# Reshaping a helical minibinder against a HipA family toxin

A tryptophan, with a broad ring for nonpolar contact and an NH able to donate a hydrogen bond, marked one end of the binding site. The target was a type II toxin-antitoxin system HipA family toxin from Caudoviricetes, possibly a single domain of it, and the binder was a 91-residue minibinder. All structures and binding effects described here were computed, not measured.

Target sequence: MLEHNWKYERYKDEYLGKSHKFLENELNYYTKKLDKLQHKLEINRKNMTYINKYFNRMSERKYLWKINAIEEILNEYNSKYKLGSVL

Starting binder: PPSPASRAAQRRREERILLGIKRRGEDFLAESQEQLREAEALFDRVARSGGPGSAARLAELADQIAQLELEIATIRVLIRLIDASLREVRA

In silico complex, binder last:
């Protein structure tokens, strides 16, 4: 759904090498920010100025890219633990 | 009808709102400009290295660079509109 592009790759690169705990904290933070922003966009859709809407959409895309990148990295960490334990 | 003090308070609130939106735009502008510099640097490295698949990679990077340039231009226009609104509020 969300377009894979240059900005996604840059956000992913920022999170590579971070600890599991750091990534979980970041995931929680941006998940909460996204939920709050999407609620704001829903209840204020007709009352928001064009410029404000434009920057809110930029924030929404940024939060989604960060969340998706963190989840991808965490999935890789969890897969490594499973393989190490079995083998 | 609102008092002169209430109208002055409304104008100050409008000014603060516009300045806040402008700062958001400036932050996004700086981020996009940094990303553009990074994309341009990668483009140059791929161009110098050459090799198989480099033409396709360069085309992808050129498209990303064009998207960043359009985004930067758009943000600059929006900041100019905010500045015009600020001049009206302050007039």
């Amino acid at each position: 759904m969300l377009e894979h592009n240059w900005k996604y790759e840059r956000y992913k690169d920022e999170y590579l090498g971070k600890s599991h705990k750091f990534l979980e904290n970041e995931l929680n933070y941006y998940t909460k920010k996204l939920d709050k922003l999407q609620h704001k966009l829903e209840i204020n859709r007709k009352n928001m100025t064009y410029i404000n809407k434009y920057f809110n959409r930029m924030s929404e895309r940024k939060y989604l890219w960060k969340i998706n990148a963190i989840e991808e990295i965490l999935n890789e960490y969890n897969s490594k633990y499973k393989l190490g334990s079995v083998l | 009808p609102p008092s002169p003090a209430s109208r002055a308070a409304q104008r100050r609130r409008e000014e603060r709102i516009l300045l806040g939106i402008k700062r958001r735009g400036e932050d996004f502008l700086a981020e996009s400009q940094e990303q553009l510099r990074e994309a341009e640097a990668l483009f140059d490295r791929v161009a110098r290295s050459g090799g198989p698949g480099s033409a396709a990679r360069l085309a992808e990077l050129a498209d990303q660079i064009a998207q960043l340039e359009l985004e930067i231009a758009t943000i600059r226009v929006l900041i100019r509109l905010i500045d015009a609104s600020l001049r009206e509020v302050r007039a």

Two binder helices lay across the site, from target Trp6 and its basic neighbours Lys7 and Arg10 to a nonpolar patch formed by target Ile51, Tyr54, Phe55 and Met58. Each step mutated the working design, the best binder so far, and was compared with it.

## 1. Leucine 68 to methionine

Mutating leucine 68 to methionine left predicted affinity about the same. On the binder's second helix, leucine had only grazed target Trp6 and Lys7, whereas methionine rested against both. The fuller contact brought no clear benefit, so leucine stayed.

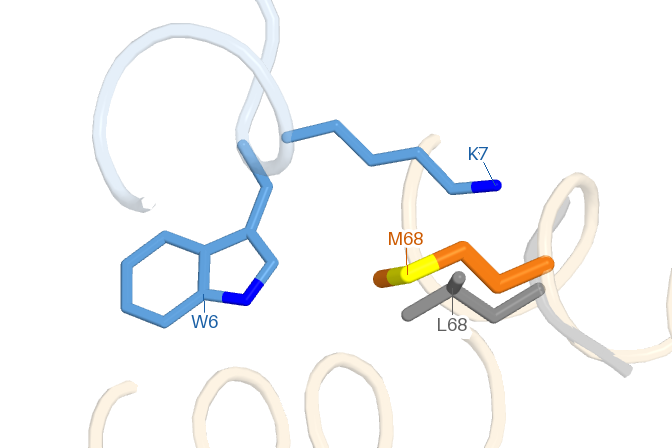
Leucine 68 (gray) to methionine (orange), with target Trp6 and Lys7 (blue). Throughout, dashed lines are the polar contacts of just the one model drawn; only those that persist from model to model count as bonds in the text.

## 2. Positions 42 and 64

Leucine 42 to methionine with glutamine 64 to phenylalanine ranked about level and was not kept. Both positions still touched target Trp6, and Phe64 also reached target Glu3. However, positions 35 and 64 lost their hydrogen bonds to Trp6, perhaps cancelling any gain.

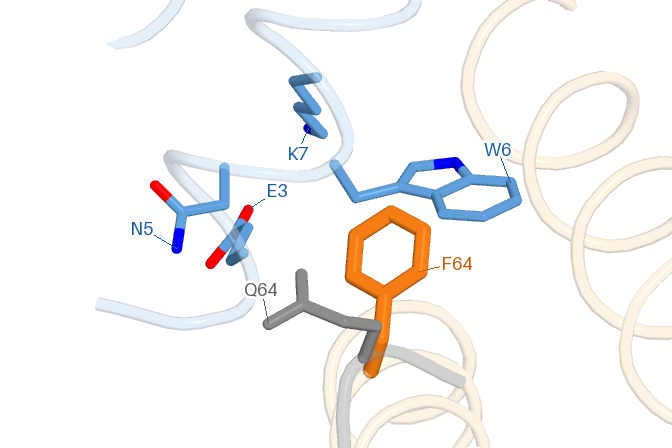
Glutamine 64 to phenylalanine, with target Glu3, Asn5, Trp6 and Lys7.

## 3. Positions 21 and 82

Changing isoleucine 21 to valine and isoleucine 82 to phenylalanine decreased predicted affinity. Val21 added target Asn52 to its contact with Phe55, and Phe82 touched target Phe55 as well as Ile51. At the far end, binder Gln35, Leu42 and Leu61 lost contacts with target Trp6, suggesting an unfavorable shift in seating.

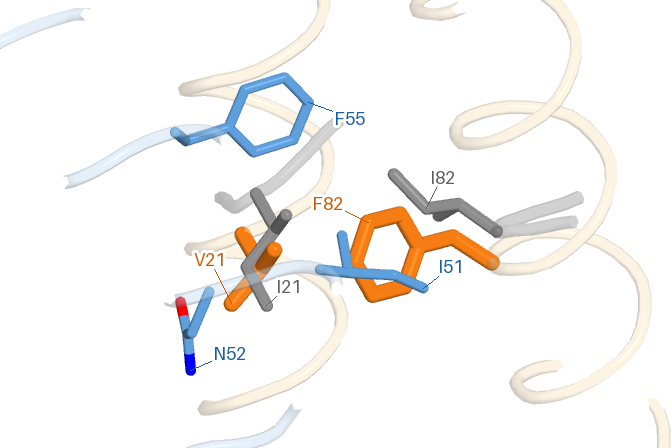
Isoleucine 21 to valine and isoleucine 82 to phenylalanine, with target Ile51, Asn52 and Phe55.

## 4. Positions 25 and 31

Glycine 25 to tyrosine with glutamate 31 to aspartate ranked far worse, and the binder could not be placed reliably. Gly25 had skimmed target Phe55, so tyrosine may not have fitted. Glu31 had hydrogen-bonded to target Tyr11 and formed a salt bridge with target Lys62, partners the shorter aspartate might struggle to reach.

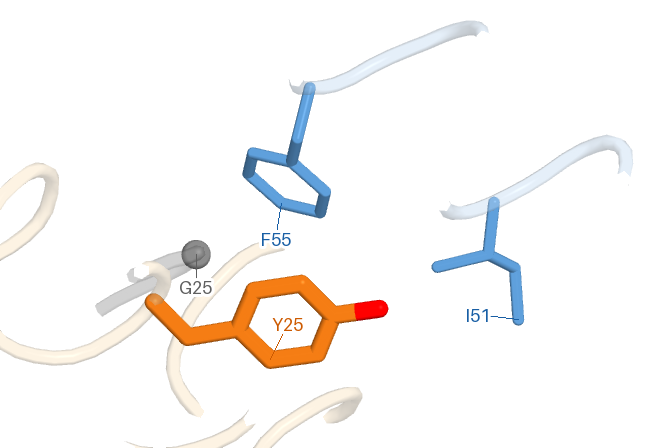
Glycine 25 to tyrosine, with target Ile51 and Phe55.

## 5. Positions 31 and 64

With glutamate 31 to tyrosine and glutamine 64 to glutamate, predicted affinity decreased sharply. Tyr31 kept the hydrogen bond to target Tyr11 but, lacking a charge, merely leaned on target Lys62. Glu64 still touched and hydrogen-bonded to target Trp6. The missing salt bridge was a plausible cause, though neither mutation was tested alone.

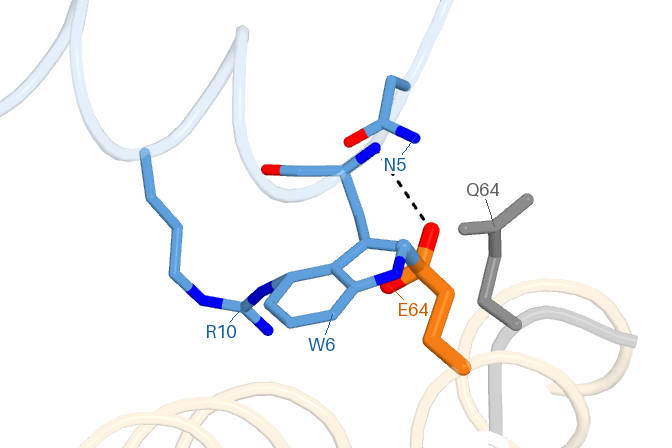
Glutamine 64 to glutamate, with target Asn5, Trp6 and Arg10.

## 6. Positions 32 and 61

Serine 32 to glutamate plus leucine 61 to phenylalanine underperformed in silico. Glu32 turned a glancing contact with target Lys7 into a salt bridge. Yet Phe61 lost leucine's hold on target Trp6, and binder Glu31 lost its hydrogen bond to target Tyr11. Such losses may have outweighed the new charge pair.

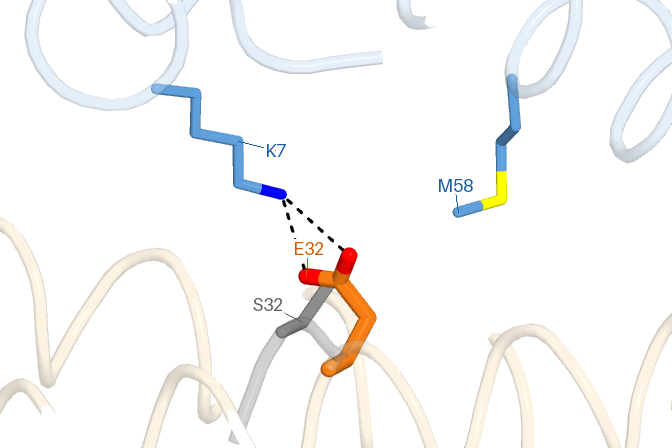
Serine 32 to glutamate, with target Lys7 and Met58.

## 7. Positions 61 and 78

Together, leucine 61 to glutamine and leucine 78 to tryptophan were expected to hurt binding. Trp78 covered the same target residues as leucine had: Tyr50, Ile51, Tyr54 and Phe55. Binder positions 39, 42 and 61 all came away from target Trp6, a possible source of the decline.

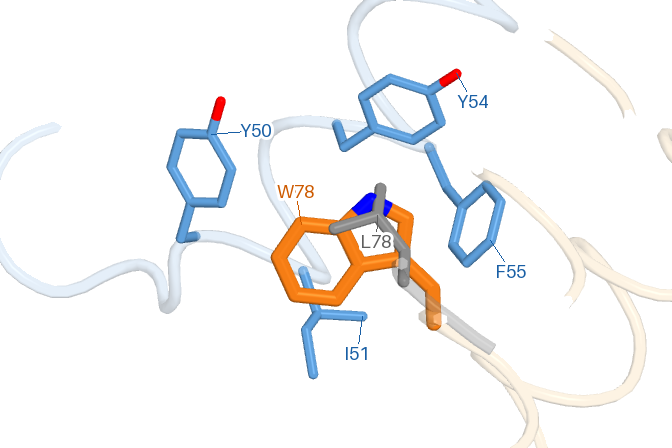
Leucine 78 to tryptophan, with target Tyr50, Ile51, Tyr54 and Phe55.

## 8. Isoleucine 21 to threonine

Mutating isoleucine 21 to threonine increased predicted affinity. Branched like isoleucine, threonine preserved this first-helix contact with target Phe55, while its hydroxyl took over from binder Arg24 in hydrogen-bonding to target Asn52. That mixed character probably suited the polar rim of the patch. The variant became the working design.

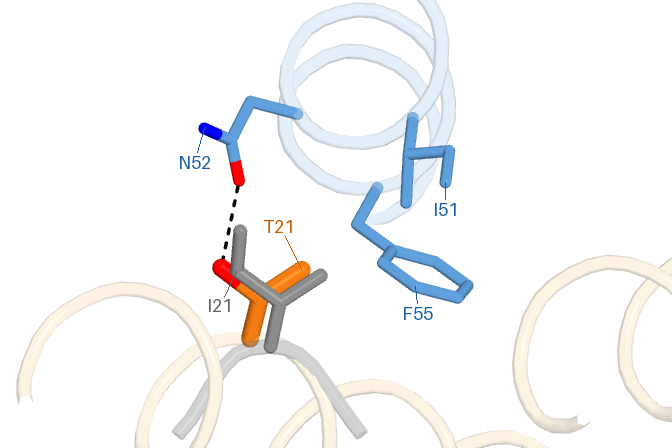
Isoleucine 21 to threonine, with target Ile51, Asn52 and Phe55.

## 9. Leucine 68 to tyrosine

Leucine 68 to tyrosine ranked worse. The ring pressed against target Trp6 and Lys7, which leucine had only brushed, but binder Ala39 and Gln35 lost their packing against those residues. Since flexible methionine had been tolerated here, the rigid ring may have crowded its neighbours.

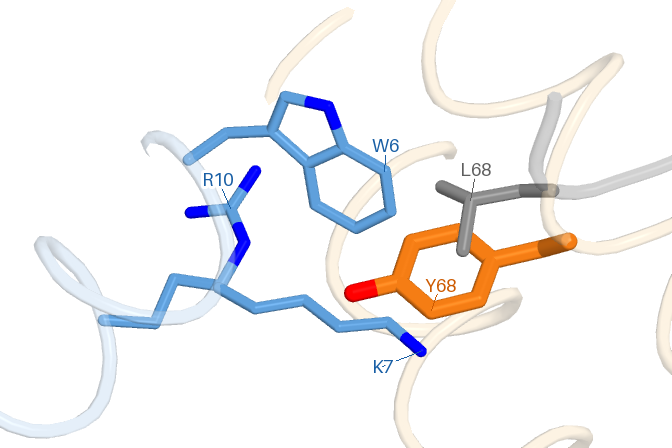
Leucine 68 to tyrosine, with target Trp6, Lys7 and Arg10.

## 10. Positions 42 and 88

Leucine 42 to alanine with glutamate 88 to valine made little predicted difference and was set aside. The shortened residue 42 no longer reached target Trp6, but binder Gln67 and Leu68 engaged it, possibly compensating. Position 88 had no lasting target contact in either form.

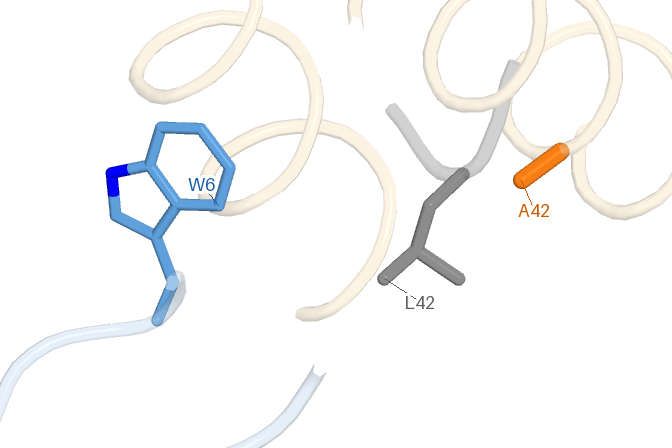
Leucine 42 to alanine, with target Trp6.

## 11. Positions 15 and 28

Glutamate 15 to valine with phenylalanine 28 to histidine outperformed the working design in silico. Histidine retained the ring contacts with target Phe55, Met58 and Ser59, and added hydrogen bonds to Ser59 and the Phe55 backbone. Position 15 stayed off the interface, making the polar ring the likelier explanation, though its effect was not isolated. Both mutations were carried forward.

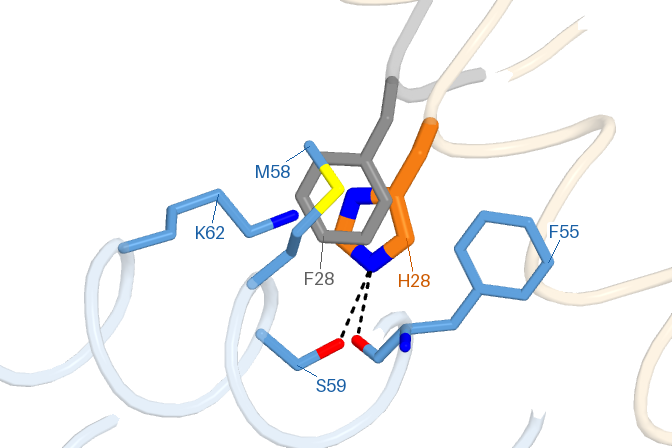
Phenylalanine 28 to histidine, with target Phe55, Met58, Ser59 and Lys62.

## 12. Glutamine 67 to glutamate

After mutation of glutamine 67 to glutamate, predicted affinity held steady. The two similarly shaped side chains both hydrogen-bonded to target Trp6, and glutamate's added packing there apparently counted for little. Glutamine remained.

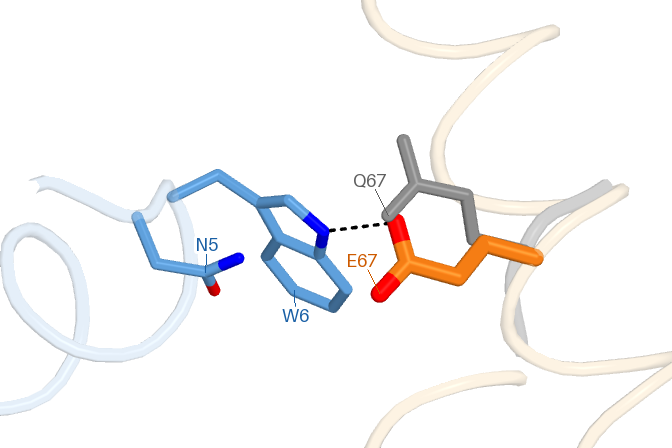
Glutamine 67 to glutamate, with target Asn5 and Trp6.

## 13. Glutamate 34 to glutamine

Glutamate 34 to glutamine was expected neither to help nor to hurt, and was not adopted. Neither side chain engaged the target consistently, which probably explained why the charge was dispensable.

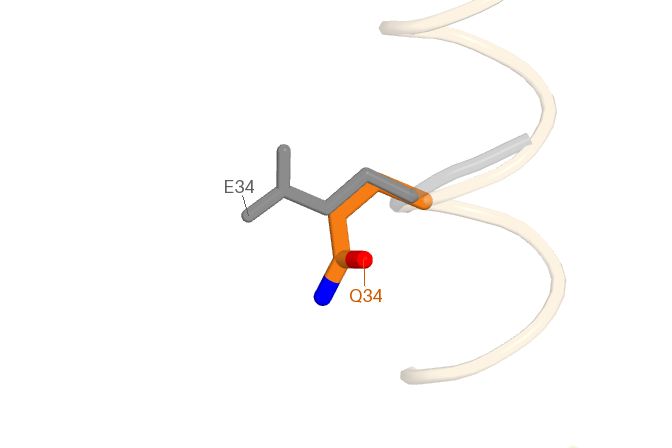
Glutamate 34 to glutamine, with no target residue near enough to draw.

## 14. Positions 25 and 42

Combining glycine 25 to isoleucine with leucine 42 to phenylalanine greatly decreased predicted affinity and gave no dependable model of the complex. Gly25 had lightly touched target Phe55, and Leu42 had grazed target Arg10. Extra bulk at either position could have pushed the helix away.

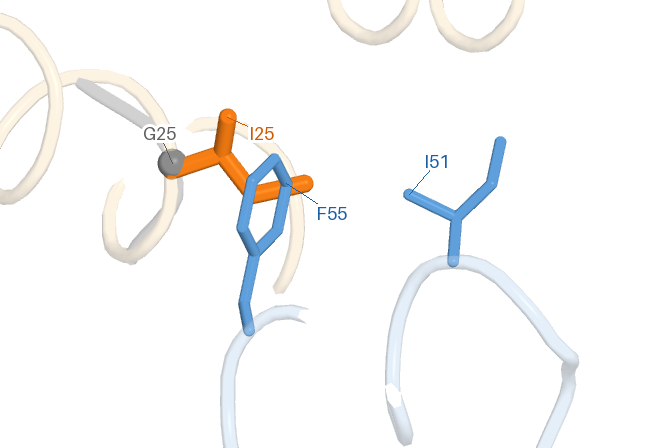
Glycine 25 to isoleucine, laid onto the earlier design's pose, with target Ile51 and Phe55.

## 15. Positions 25 and 31

Glycine 25 to isoleucine with glutamate 31 to alanine underperformed severely in silico, again leaving the binding geometry uncertain. Alanine could not keep the salt bridge to target Lys62, and isoleucine may have collided with target Phe55. The two effects could not be separated.

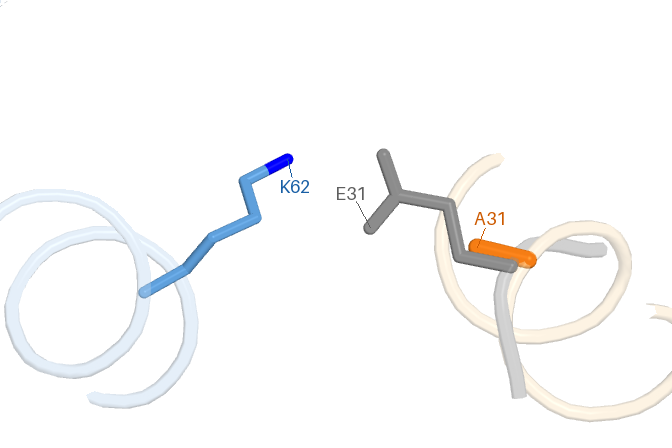
Glutamate 31 to alanine, laid onto the earlier design's pose, with target Lys62.

## 16. Glycine 25 to alanine

Glycine 25 to alanine ranked about the same, so glycine stayed. The new methyl settled against target Phe55, while binder Thr21 and His28 lost their contacts with that residue. Even this small addition displaced its neighbours' contacts, suggesting little room for anything larger.

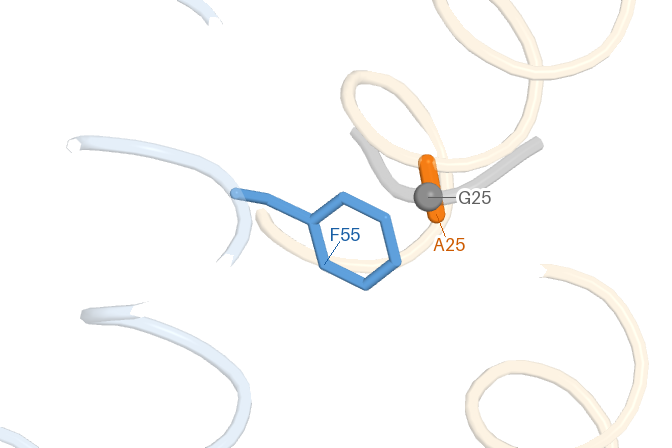
Glycine 25 to alanine, with target Phe55.

## 17. Positions 35 and 64

Glutamine 35 to methionine with glutamine 64 to arginine ranked better, and both entered the working design. Met35 traded hydrogen bonds to target Lys7 and Tyr11 for nonpolar contact with Trp6 and Tyr11. Arg64 stayed against target Trp6 but lost glutamine's hydrogen bond to target Arg10, which also no longer lay close to binder Arg57. Better coverage of the rings or less charge repulsion might explain the pair's gain.

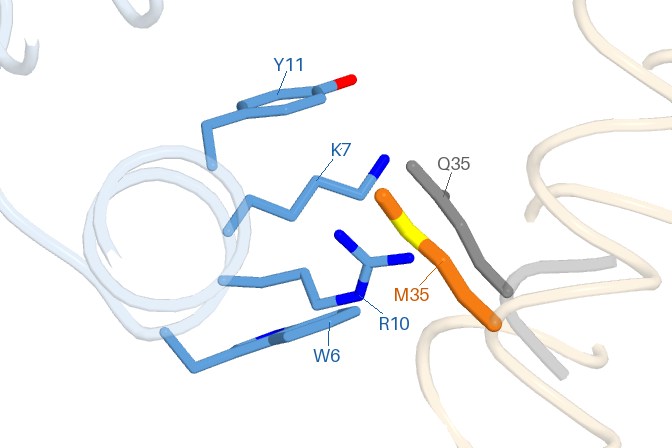
Glutamine 35 to methionine, with target Trp6, Lys7, Arg10 and Tyr11.

## 18. Positions 24 and 67

Arginine 24 to lysine with glutamine 67 to glutamate left predicted affinity essentially unchanged and was not kept. Lys24 preserved the hydrogen bond to target Asn56 but gave up arginine's packing against Phe55 and Asn56. Glu67 met target Trp6 just as glutamine had.

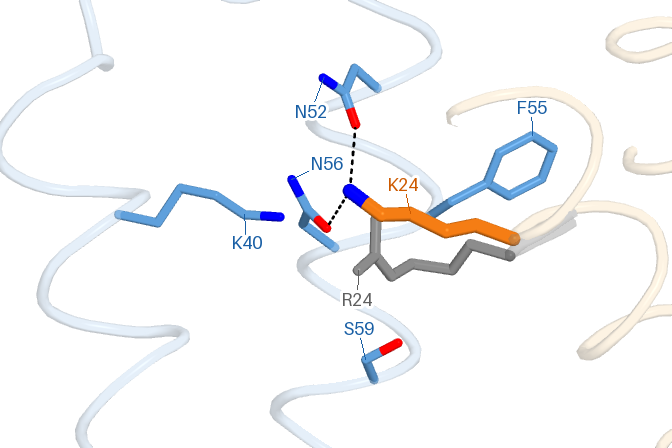
Arginine 24 to lysine, with target Lys40, Phe55 and Asn56.

## 19. Arginine 24 to lysine

On its own, arginine 24 to lysine ranked about level, and arginine stayed. Both side chains hydrogen-bonded to target Asn56 and sat near the like charge of target Lys40. Arginine's extra packing therefore seemed to matter little.

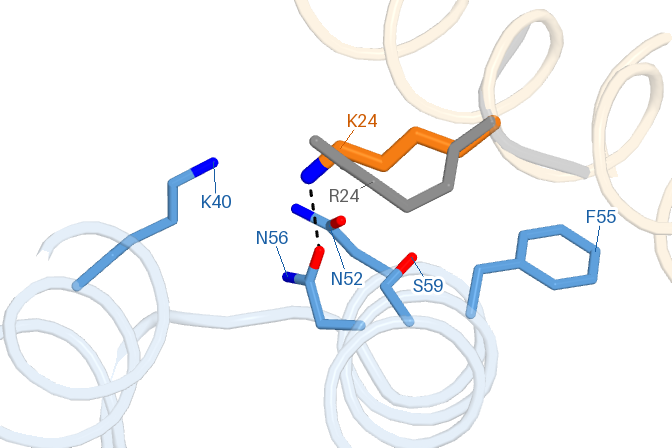
Arginine 24 to lysine, with target Lys40, Asn52, Phe55, Asn56 and Ser59.

## The final design

The best design came from step 17 and ranked far better than the start, with a confidently predicted interface. It carried glutamate 15 to valine, isoleucine 21 to threonine, phenylalanine 28 to histidine, glutamine 35 to methionine and glutamine 64 to arginine.

Final binder: PPSPASRAAQRRREVRILLGTKRRGEDHLAESQEMLREAEALFDRVARSGGPGSAARLAELADRIAQLELEIATIRVLIRLIDASLREVRA

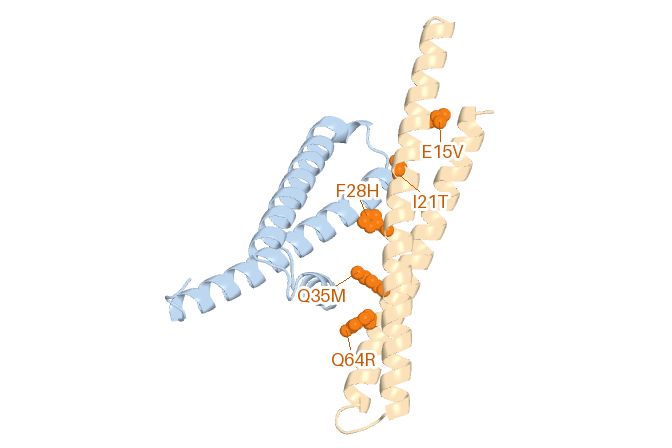
The final complex, with the target pale blue, the binder pale orange and the mutated side chains as orange spheres.

## What the predictions favored

Around target Phe55, the predictions favored side chains that combined close packing with a polar group: threonine at binder position 21 and histidine at 28, the latter tested only alongside Val15. Arginine or lysine served at 24. Binder Thr74, Ile75, Leu78, Leu81 and Ile82 covered the nonpolar patch from the second helix.

Around target Trp6, the favored arrangement was binder Met35 together with Arg64, a hydrogen-bonding glutamine or glutamate at 67, and leucine or methionine at 68. Acidic binder residues Glu31, Glu38 and Glu71 paired with target Lys62, Arg10 and Lys7, respectively.

The predictions argued against tyrosine at binder position 68. From paired mutations only, they also discouraged side chains larger than alanine at 25, replacing Glu31 or Leu61, and large aromatics at 78 or 82. A new contact often brought no predicted benefit when existing ones were lost, particularly around target Trp6.